# Tuning an antibody Fv against a Pseudoalteromonas ABM domain

Our target was an ABM domain-containing protein from Pseudoalteromonas. The site was a mostly helical surface, flanked by strand and loop residues.

Target sequence: MSTNYVEIATFKLANGVTEADFLEQNEHFMAYIKAQPGLLYRSVSKHADSGVYTDLVYWNTLDDAKRVQAAFEHEPVCQQFAALIDKDSLSLALTEVVAQTPCSE

Starting antibody Fv: VH: EVQLVESGGGLVQPDGSLRLSCAVSGYNLLELSRMNWIRQTPGKGLEWVASVLDIGTTNYNPSVKGRITISRDGSKNTFYLQMNSLRAEDTAVYYCAKFTIIYYFLFSAVWGQGTLVTVSS VL: DIQLTQSPSSLSASVGDRVTITCRASKSLRGYGYNFLNWYQQKPGRAPKLLIYAASSLQSGVPSRFSGSGSGTDFTLTISSLQPEDFATYYCQQYRSSSWTFGQGTKVEIK

Modelled complex:
């Protein structure tokens, strides 16, 4: 039985990057990540007062999550997405899913 | 917290073989990390030798020309550098280093204390 | 692959001096909004210590007298007011390619 994992990234946008710029690049990244084996679900939310974004990605296995994390070192679409993030604000955690509701179809 | 301890260095004759070990404590399987061997000589300074990403991808310095293999223990607590056909220019202090990268940004770099390899007849 | 050349190879300076070390890459180290260039300090008998990452970002716990600048192929490490504990050898390092390389080092000696 494989354990599911959730990747939780929090960040602010880099100086001079608008939300519109971010959302445009996010569409390219979304097309990439939807094609990756093991993706279960992704959402990006924002705390309006602080401007902090939360990117939640559910993965089928730990290896699936790590393979996509490793892709950032060489895939242009991954790097183009990450370049819009203030790297000094970035926090990333990968945690084991121990309970979740089923997704509706 | 994360600590790296190298071992297996020593005196070896030319054309001999040696296996270095890197014992890692505090290894976090939930991080993506790249384990590296980096060597240092008085004349050449720091030289990267090999790396292994914890998803299995390996990379080697072309200068070691297939004489060197990086590998890991199935327990994921120990990393190895197998060195064959050793030459005088392989004499160096060998460091094990753990680099954690989030996306393509460096997050942390932790080094061991080093182990000396001397190749002489 | 990507060669890094540091200048000077050594220097002597007095406490309080401004020290500048350069690193030149044979190929651009710039990616998307990021320069893949680190600076390390190494004291005798010790492993290297990361000072600067991404060309200009100061590692936590590193004194503010250290700064990094540059982009693409030309990079500089600056110590604004040299202290006695800054006697060390300094290295630049690139990770733009999968084959990592270090500069040859710059030894900083206190007069």
């Amino acid at each position: 039985m494989s354990t599911n994992y959730v990747e939780i990234a929090t960040f602010k946008l880099a100086n001079g990057v608008t939300e519109a710029d971010f959302l445009e690049q996010n569409e390219h990244f979304m097309a990439y990540i939807k094609a990756q084996p093991g993706l279960l679900y992704r959402s990006v939310s924002k705390h309006a007062d602080s401007g902090v974004y939360t990117d939640l990605v559910y993965w089928n296995t730990l290896d699936d999550a790590k393979r996509v994390q490793a892709a950032f070192e060489h895939e242009p679409v991954c790097q183009q997405f990450a370049a819009l993030i203030d790297k000094d604000s970035l926090s990333l955690a990968l945690t084991e899913v121990v309970a979740q509701t089923p997704c509706s179809e | 917290e994360v600590q790296l301890v190298e071992s297996g260095g020593g005196l070896v004759q030319p054309d001999g073989s040696l296996r270095l070990s890197c014992a890692v404590s505090g290894y976090n399987l939930l991080e993506l990390s790249r384990m590296n061997w980096i060597r240092q000589t008085p004349g050449k300074g720091l030289e990267w030798v090999a790396s292994v990403l914890d998803i299995g991808t390996t990379n080697y310095n072309p200068s070691v020309k297939g004489r060197i293999t990086i590998s890991r223990d199935g327990s994921k607590n120990t990393f190895y550098l197998q060195m064959n056909s050793l030459r005088a220019e392989d004499t160096a202090v060998y460091y094990c280093a753990k680099f954690t990268i989030i996306y393509y940004f460096l997050f942390s770099a932790v080094w061991g204390q080093g182990t000396l390899v001397t190749v002489s007849s | 692959d990507i060669q890094l050349t540091q200048s000077p190879s050594s220097l002597s300076a007095s406490v309080g001096d401004r020290v500048t070390i350069t690193c030149r890459a044979s190929k651009s180290l710039r990616g998307y909004g990021y320069n893949f260039l680190n600076w390390y300090q190494q004291k005798p008998g010790r492993a290297p210590k990361l000072l600067i990452y991404a060309a200009s970002s100061l590692q936590s716990g590193v004194p503010s007298r250290f700064s990094g600048s540059g982009s693409g192929t030309d990079f500089t490490l600056t110590i604004s007011s040299l202290q006695p504990e800054d006697f060390a050898t300094y290295y630049c390092q690139q990770y733009r390619s999968s084959s990592w390389t270090f500069g040859q080092g710059t030894k900083v000696e206190i007069k």

We judged binding from predicted complexes, so every structure and outcome here was computed rather than measured. Numbering runs sequentially along each chain. Antibody residues carry a VH or VL label, and the rest belong to the target.

## 1. VL 32

We began in CDR-L1, mutating VL tyrosine 32 to alanine. The tyrosine lay against Pro76, Gln79 and Gln80, hydrogen-bonding to Gln80.

Our model suggested that this hardly affected recognition of the target, and the starting design remained the running best. Alanine kept only the Gln79 contact, so the ring and its hydrogen bond probably contributed little.

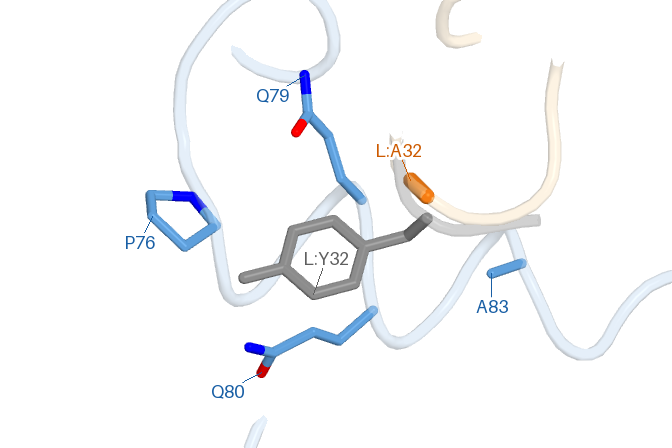
VL tyrosine 32 (gray) to alanine (orange), with target Pro76, Gln79, Gln80 and Ala83 in blue. Throughout, dashed lines are the polar contacts of just the one model drawn; a bond that most other predictions lack is treated as absent in the text.

## 2. VH 30, 55 and 105; VL 53

Next came VH leucine 30 to alanine, VH isoleucine 55 to methionine, VH phenylalanine 105 to leucine and VL tyrosine 53 to tryptophan. In order, the originals touched Tyr5 and Leu62; Lys66 and Arg67; Ala82, Lys87 and Leu90; and, faintly, Asp88.

The variant looked like a far worse binder in the prediction, and was dropped. It could not be placed reliably on the target. Disturbing several hydrophobic contacts at once may have been too much.

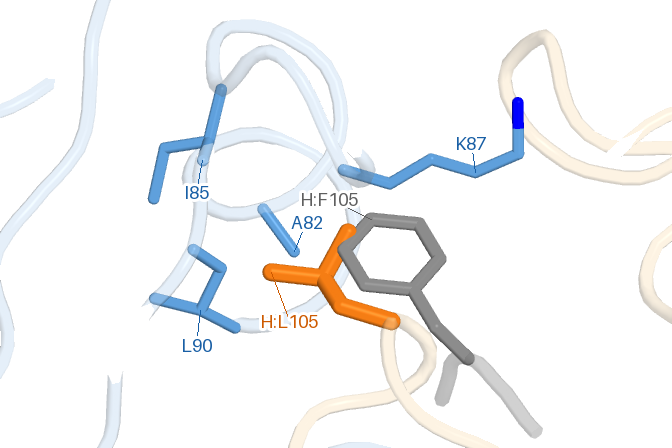
VH phenylalanine 105 to leucine, with Ala82, Ile85, Lys87 and Leu90.

## 3. VH 107

In CDR-H3 we changed VH phenylalanine 107 to proline. The phenylalanine had no persistent contact with the target.

This variant was a stronger predicted binder and became the running best. Proline made no lasting contact either, but VL Tyr34 gained Ala83 and hydrogen bonds to the Ile85 and Lys87 backbone, while VH Phe105 lost Ala82 and Leu90. Proline restricts the backbone, so it may have acted by reshaping the loop.

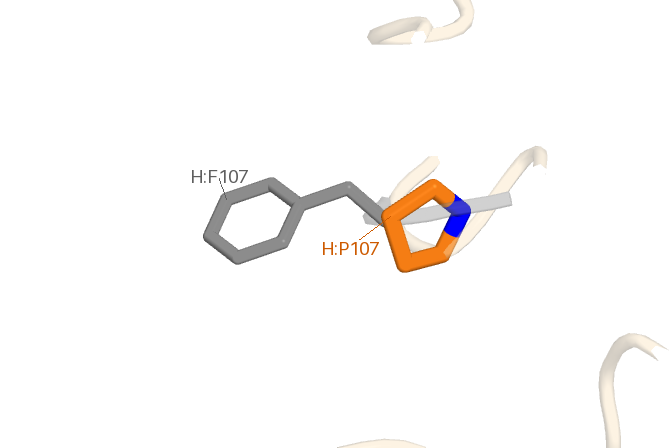
VH phenylalanine 107 to proline, with no target residue near enough to draw.

## 4. VH 29, 34 and 103; VL 57

This trial combined VH leucine 29 to threonine, VH arginine 34 to leucine, VH tyrosine 103 to tryptophan and VL serine 57 to glutamate. VH Leu29 made a backbone hydrogen bond to Lys66, and VH Arg34 a salt bridge to Glu73. VH Tyr103 nestled among Phe72, Ala82, Ile85 and Leu90, while VL Ser57 hydrogen-bonded to Lys87 and Asp88.

All told, the variant was predicted to bind much more weakly, and we moved on without it. Threonine and tryptophan preserved their predecessors' contacts, but leucine lost Glu73. The glutamate paired with Lys87, yet sat near the negative Asp88. Both the missing bridge and that repulsion could have hurt.

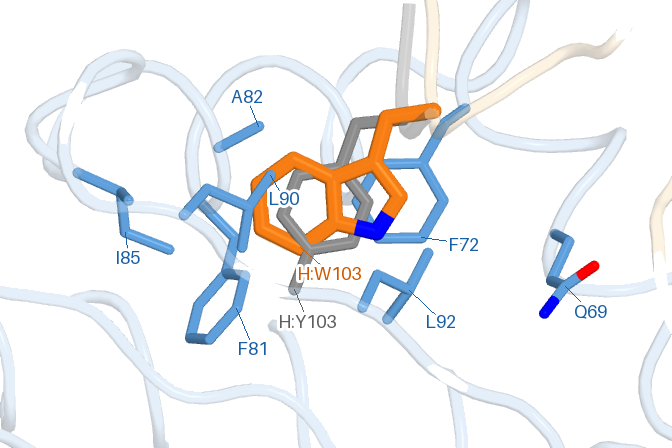
VH tyrosine 103 to tryptophan, with Phe72, Ala82, Ile85, Leu90 and Leu92.

## 5. VH 101 and 106

Here CDR-H3 received VH isoleucine 101 to aspartate and VH leucine 106 to glutamate. The isoleucine rested against Glu73, while the leucine had no regular partner on the target.

As modeled, the pair appeared to impair binding severely, and neither was kept. No trustworthy complex emerged. An aspartate beside Glu73 would plausibly be repelled, though the glutamate may also have unsettled the loop.

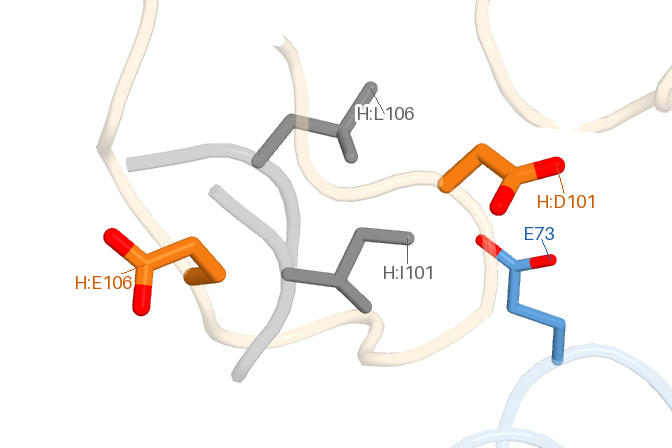
VH isoleucine 101 to aspartate and VH leucine 106 to glutamate, overlaid on the earlier design's pose, with Glu73.

## 6. VH 28, 29 and 104; VL 56

We then tried VH asparagine 28 to aspartate, VH leucine 29 to glutamate, VH tyrosine 104 to phenylalanine and VL serine 56 to threonine. VH Asn28 held no stable contact, and VH Leu29 bonded to Lys66 through its backbone. VH Tyr104 lay on Gln79 and Ala82, and VL Ser56 grazed Lys87.

Honestly, this mutant looked like an improvement in the model, and all four mutations went forward. The glutamate added a salt bridge to Lys66, and the threonine a hydrogen bond to Lys87. Phenylalanine kept the tyrosine's packing, and aspartate stayed unengaged. Better pairing with the lysines seemed a likely reason, though no mutation was tested alone.

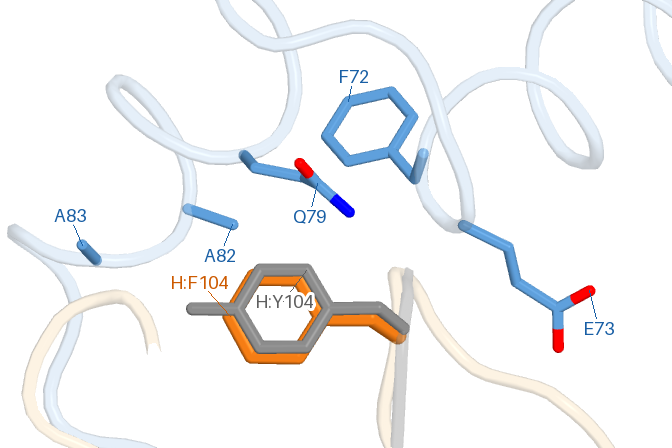
VH tyrosine 104 to phenylalanine, with Phe72, Gln79, Ala82 and Ala83.

## 7. VH 104 and 105; VL 32 and 53

The mutations were VH phenylalanine 104 to leucine, VH phenylalanine 105 to aspartate, VL tyrosine 32 to serine and VL tyrosine 53 to histidine. VH Phe104 touched Gln79 and Ala82, and VH Phe105 touched Lys87 and Leu90. VL Tyr32 covered Gln79, Gln80 and Ala83, hydrogen-bonding to Gln79, while VL Tyr53 brushed Lys87 and Asp88.

Our model suggested that the set hindered recognition, so the running best stood. Leucine traded Ala82 for Phe72, serine held only Gln79, and aspartate and histidine disengaged. Since alanine had been tolerated at VL 32, lost CDR-H3 packing seemed the likelier cost.

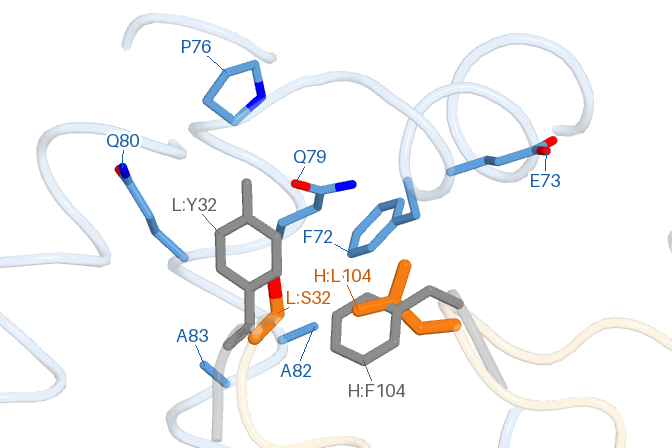
VH phenylalanine 104 to leucine and VL tyrosine 32 to serine, with Phe72, Gln79, Gln80 and Ala82.

## 8. VH 34 and 106

We paired VH arginine 34 to tyrosine with VH leucine 106 to glutamate. The arginine formed the Glu73 salt bridge, and the leucine still lacked a consistent contact.

The variant looked like a much poorer predicted binder and was set aside. Tyrosine touched and hydrogen-bonded to Glu73, the glutamate found no partner, and VH Ile102 lost Leu90 and Leu92. A neutral hydrogen bond may not replace the charge pair, but the glutamate could share the blame.

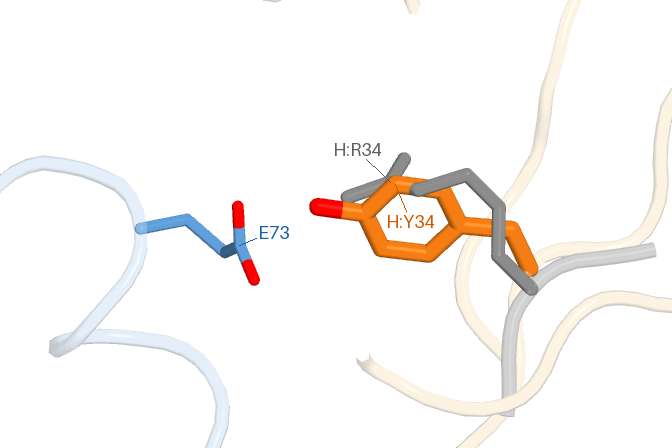
VH arginine 34 to tyrosine, with Glu73.

## 9. VL 32 and 34

Back in CDR-L1, we changed VL tyrosine 32 to phenylalanine and VL tyrosine 34 to threonine. The first hydrogen-bonded to Gln79 and also touched Gln80 and Ala83. The second met Ala83 and Lys87 and hydrogen-bonded to the Ile85 backbone.

This was computed to be a stronger binder, and it took over as the running best. Yet phenylalanine retained only packing against Gln79, and threonine merely skimmed Lys87. The contacts did not explain the gain.

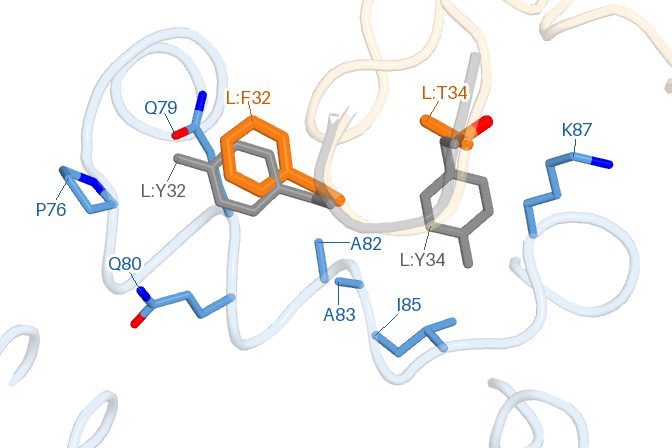
VL tyrosine 32 to phenylalanine and VL tyrosine 34 to threonine, with Gln79, Gln80, Ala83, Ile85 and Lys87.

## 10. VH 29 and 54

Now we took VH glutamate 29 to aspartate and VH aspartate 54 to tryptophan. Both originals formed salt bridges with Lys66.

All told, predicted binding was far weaker, and both mutations were discarded. The new aspartate kept its salt bridge and backbone hydrogen bond, whereas tryptophan only leaned on Lys66. Across the interface, VL Thr56 lost its bond to Lys87. Exchanging an acid for a bulky ring was the likelier problem.

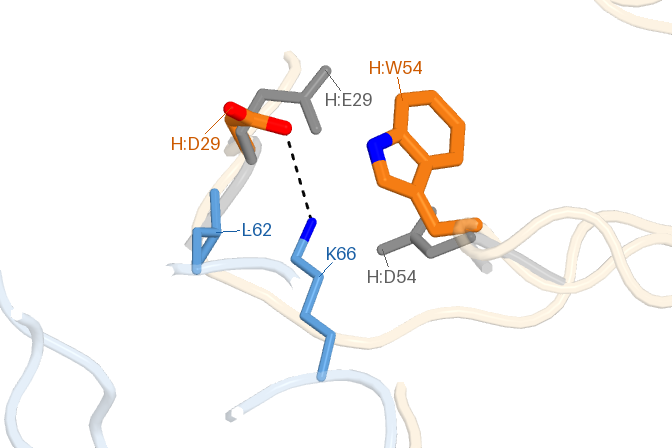
VH glutamate 29 to aspartate and VH aspartate 54 to tryptophan, with Leu62 and Lys66.

## 11. VH 31 and 103; VL 34 and 54

This trial brought VH glutamate 31 to aspartate, VH tyrosine 103 to methionine, VL threonine 34 to glutamine and VL alanine 54 to glutamine. VH Glu31 made a backbone hydrogen bond to Lys66, and VH Tyr103 contacted Phe72, Ala82, Ile85, Leu90 and Leu92. VL Ala54 rested on Lys87, which VL Thr34 just reached.

The modeled combination appeared to impair binding badly and went no further. Most contacts survived, but methionine missed Leu92 and VH Glu29 lost its Lys66 salt bridge. Those losses may have mattered, though they only partly explained so large a drop.

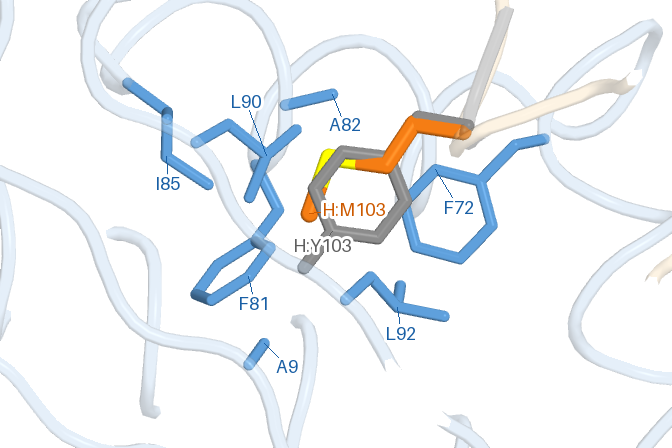
VH tyrosine 103 to methionine, with Phe72, Ala82, Ile85, Leu90 and Leu92.

## 12. VH 34

We mutated VH arginine 34 to asparagine on its own. The arginine was still paired with Glu73.

Frankly, the prediction looked like a big step backward, and arginine stayed. The model found no dependable binding arrangement. Together with the leucine and tyrosine variants, this isolated mutation suggested that Glu73 called for a long, positively charged partner.

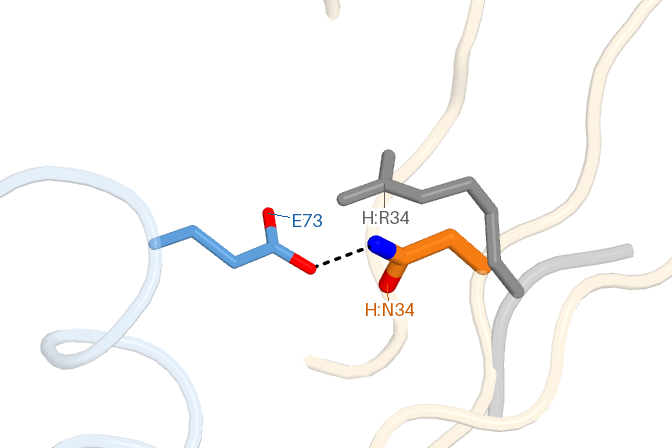
VH arginine 34 to asparagine, with Glu73.

## 13. VH 103 and 105

We combined VH tyrosine 103 to methionine with VH phenylalanine 105 to isoleucine. The tyrosine occupied the hydrophobic patch between Phe72 and Leu92, and the phenylalanine met Lys87 and Leu90.

Our model suggested that these mutations hindered recognition, so neither was retained. Methionine kept the tyrosine's partners and added Lys87, but isoleucine lost Leu90, and VL Ala54 and VL Thr56 let go of Lys87. Flat rings may fill this surface better than aliphatic chains.

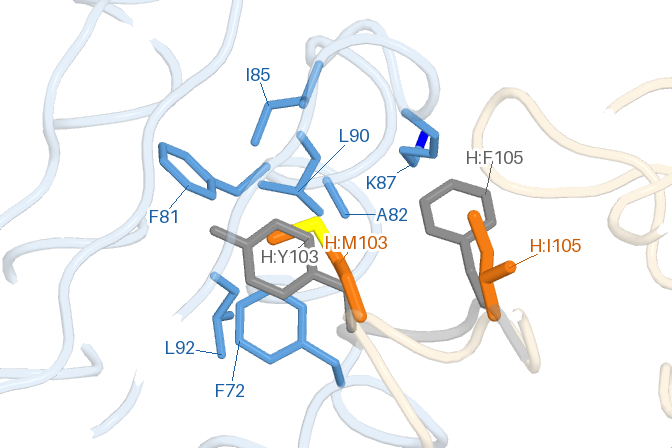
VH tyrosine 103 to methionine and VH phenylalanine 105 to isoleucine, with Phe72, Ile85, Lys87, Leu90 and Leu92.

## 14. VH 103; VL 33

Next were VH tyrosine 103 to isoleucine and VL glycine 33 to tyrosine. The original tyrosine spanned that same patch, while the glycine lightly met Ala83.

In the model, the variant looked like a far worse binder, and the running best held. The new tyrosine settled against Ala83, but isoleucine reached only Phe72 and Leu90, and the VH Glu29 salt bridge disappeared. Isoleucine was probably too short, although replacing a flexible glycine may also have strained CDR-L1.

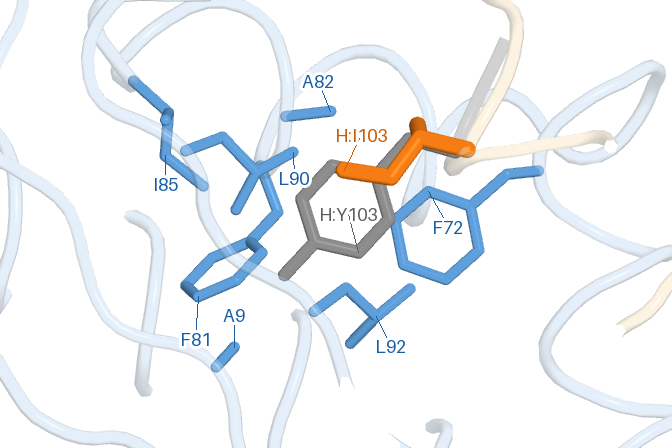
VH tyrosine 103 to isoleucine, with Phe72, Ala82, Ile85, Leu90 and Leu92.

## 15. VH 53; VL 32

Here we tried VH leucine 53 to phenylalanine and VL phenylalanine 32 to tyrosine. The leucine had a marginal contact with Ala70, and the old phenylalanine lay against Gln79.

This variant was a weaker predicted binder and was not adopted. The new phenylalanine touched Glu73 and the tyrosine hydrogen-bonded to Gln79, but VH Glu29 again lost its salt bridge. The added contacts apparently did not make up for that loss.

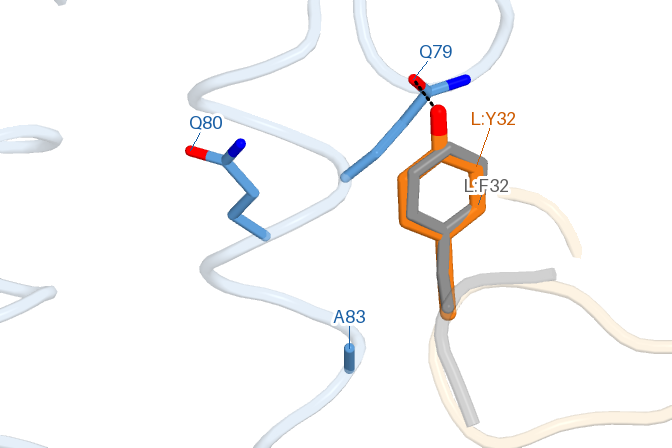
VL phenylalanine 32 to tyrosine, with Gln79, Gln80 and Ala83.

## What the predictions favored

The best design overall came from trial 9: VH: EVQLVESGGGLVQPDGSLRLSCAVSGYDELELSRMNWIRQTPGKGLEWVASVLDIGTTNYNPSVKGRITISRDGSKNTFYLQMNSLRAEDTAVYYCAKFTIIYFFLPSAVWGQGTLVTVSS VL: DIQLTQSPSSLSASVGDRVTITCRASKSLRGFGTNFLNWYQQKPGRAPKLLIYAATSLQSGVPSRFSGSGSGTDFTLTISSLQPEDFATYYCQQYRSSSWTFGQGTKVEIK

It carried VH Asp28, Glu29, Phe104 and Pro107, with VL Phe32, Thr34 and Thr56. Its interface was confidently modeled, and its predicted binding was far better than that of the starting design.

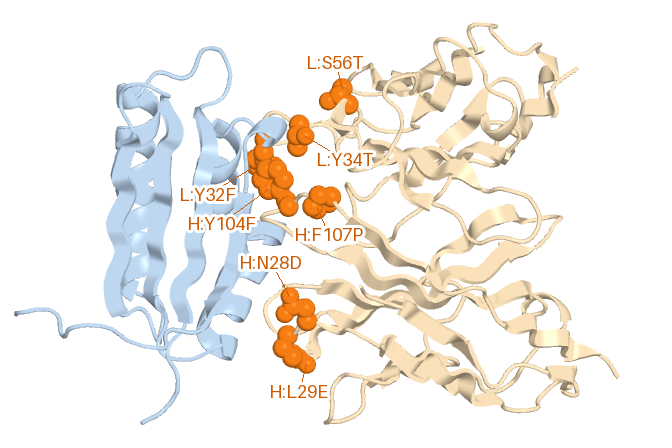
The final complex, with the target pale blue, the binder pale orange and side chains that differ from the start as orange spheres.

So what did this target want? The predictions favored matched charges along the helix: arginine at VH 34 for Glu73, the clearest single requirement, and acids at VH 29 and 54 for Lys66.

They also favored hydrophobic cover from CDR-H3. VH Tyr103 spanned Phe72, Ala82, Ile85, Leu90 and Leu92, supported by VH Ile102, Phe104 and Phe105, while proline at VH 107 helped without a direct contact. Small hydroxyl side chains at VL 56 and 57 suited Lys87 and Asp88, whereas CDR-L1 hydrogen bonds appeared dispensable.

Above all, the predictions argued against giving up the Glu73 salt bridge. More tentatively, since these mutations came in groups, they disfavored replacing VH Tyr103, removing the rings at VH 104 and 105, putting bulk at VH 54, and adding acids to CDR-H3 or beside Asp88.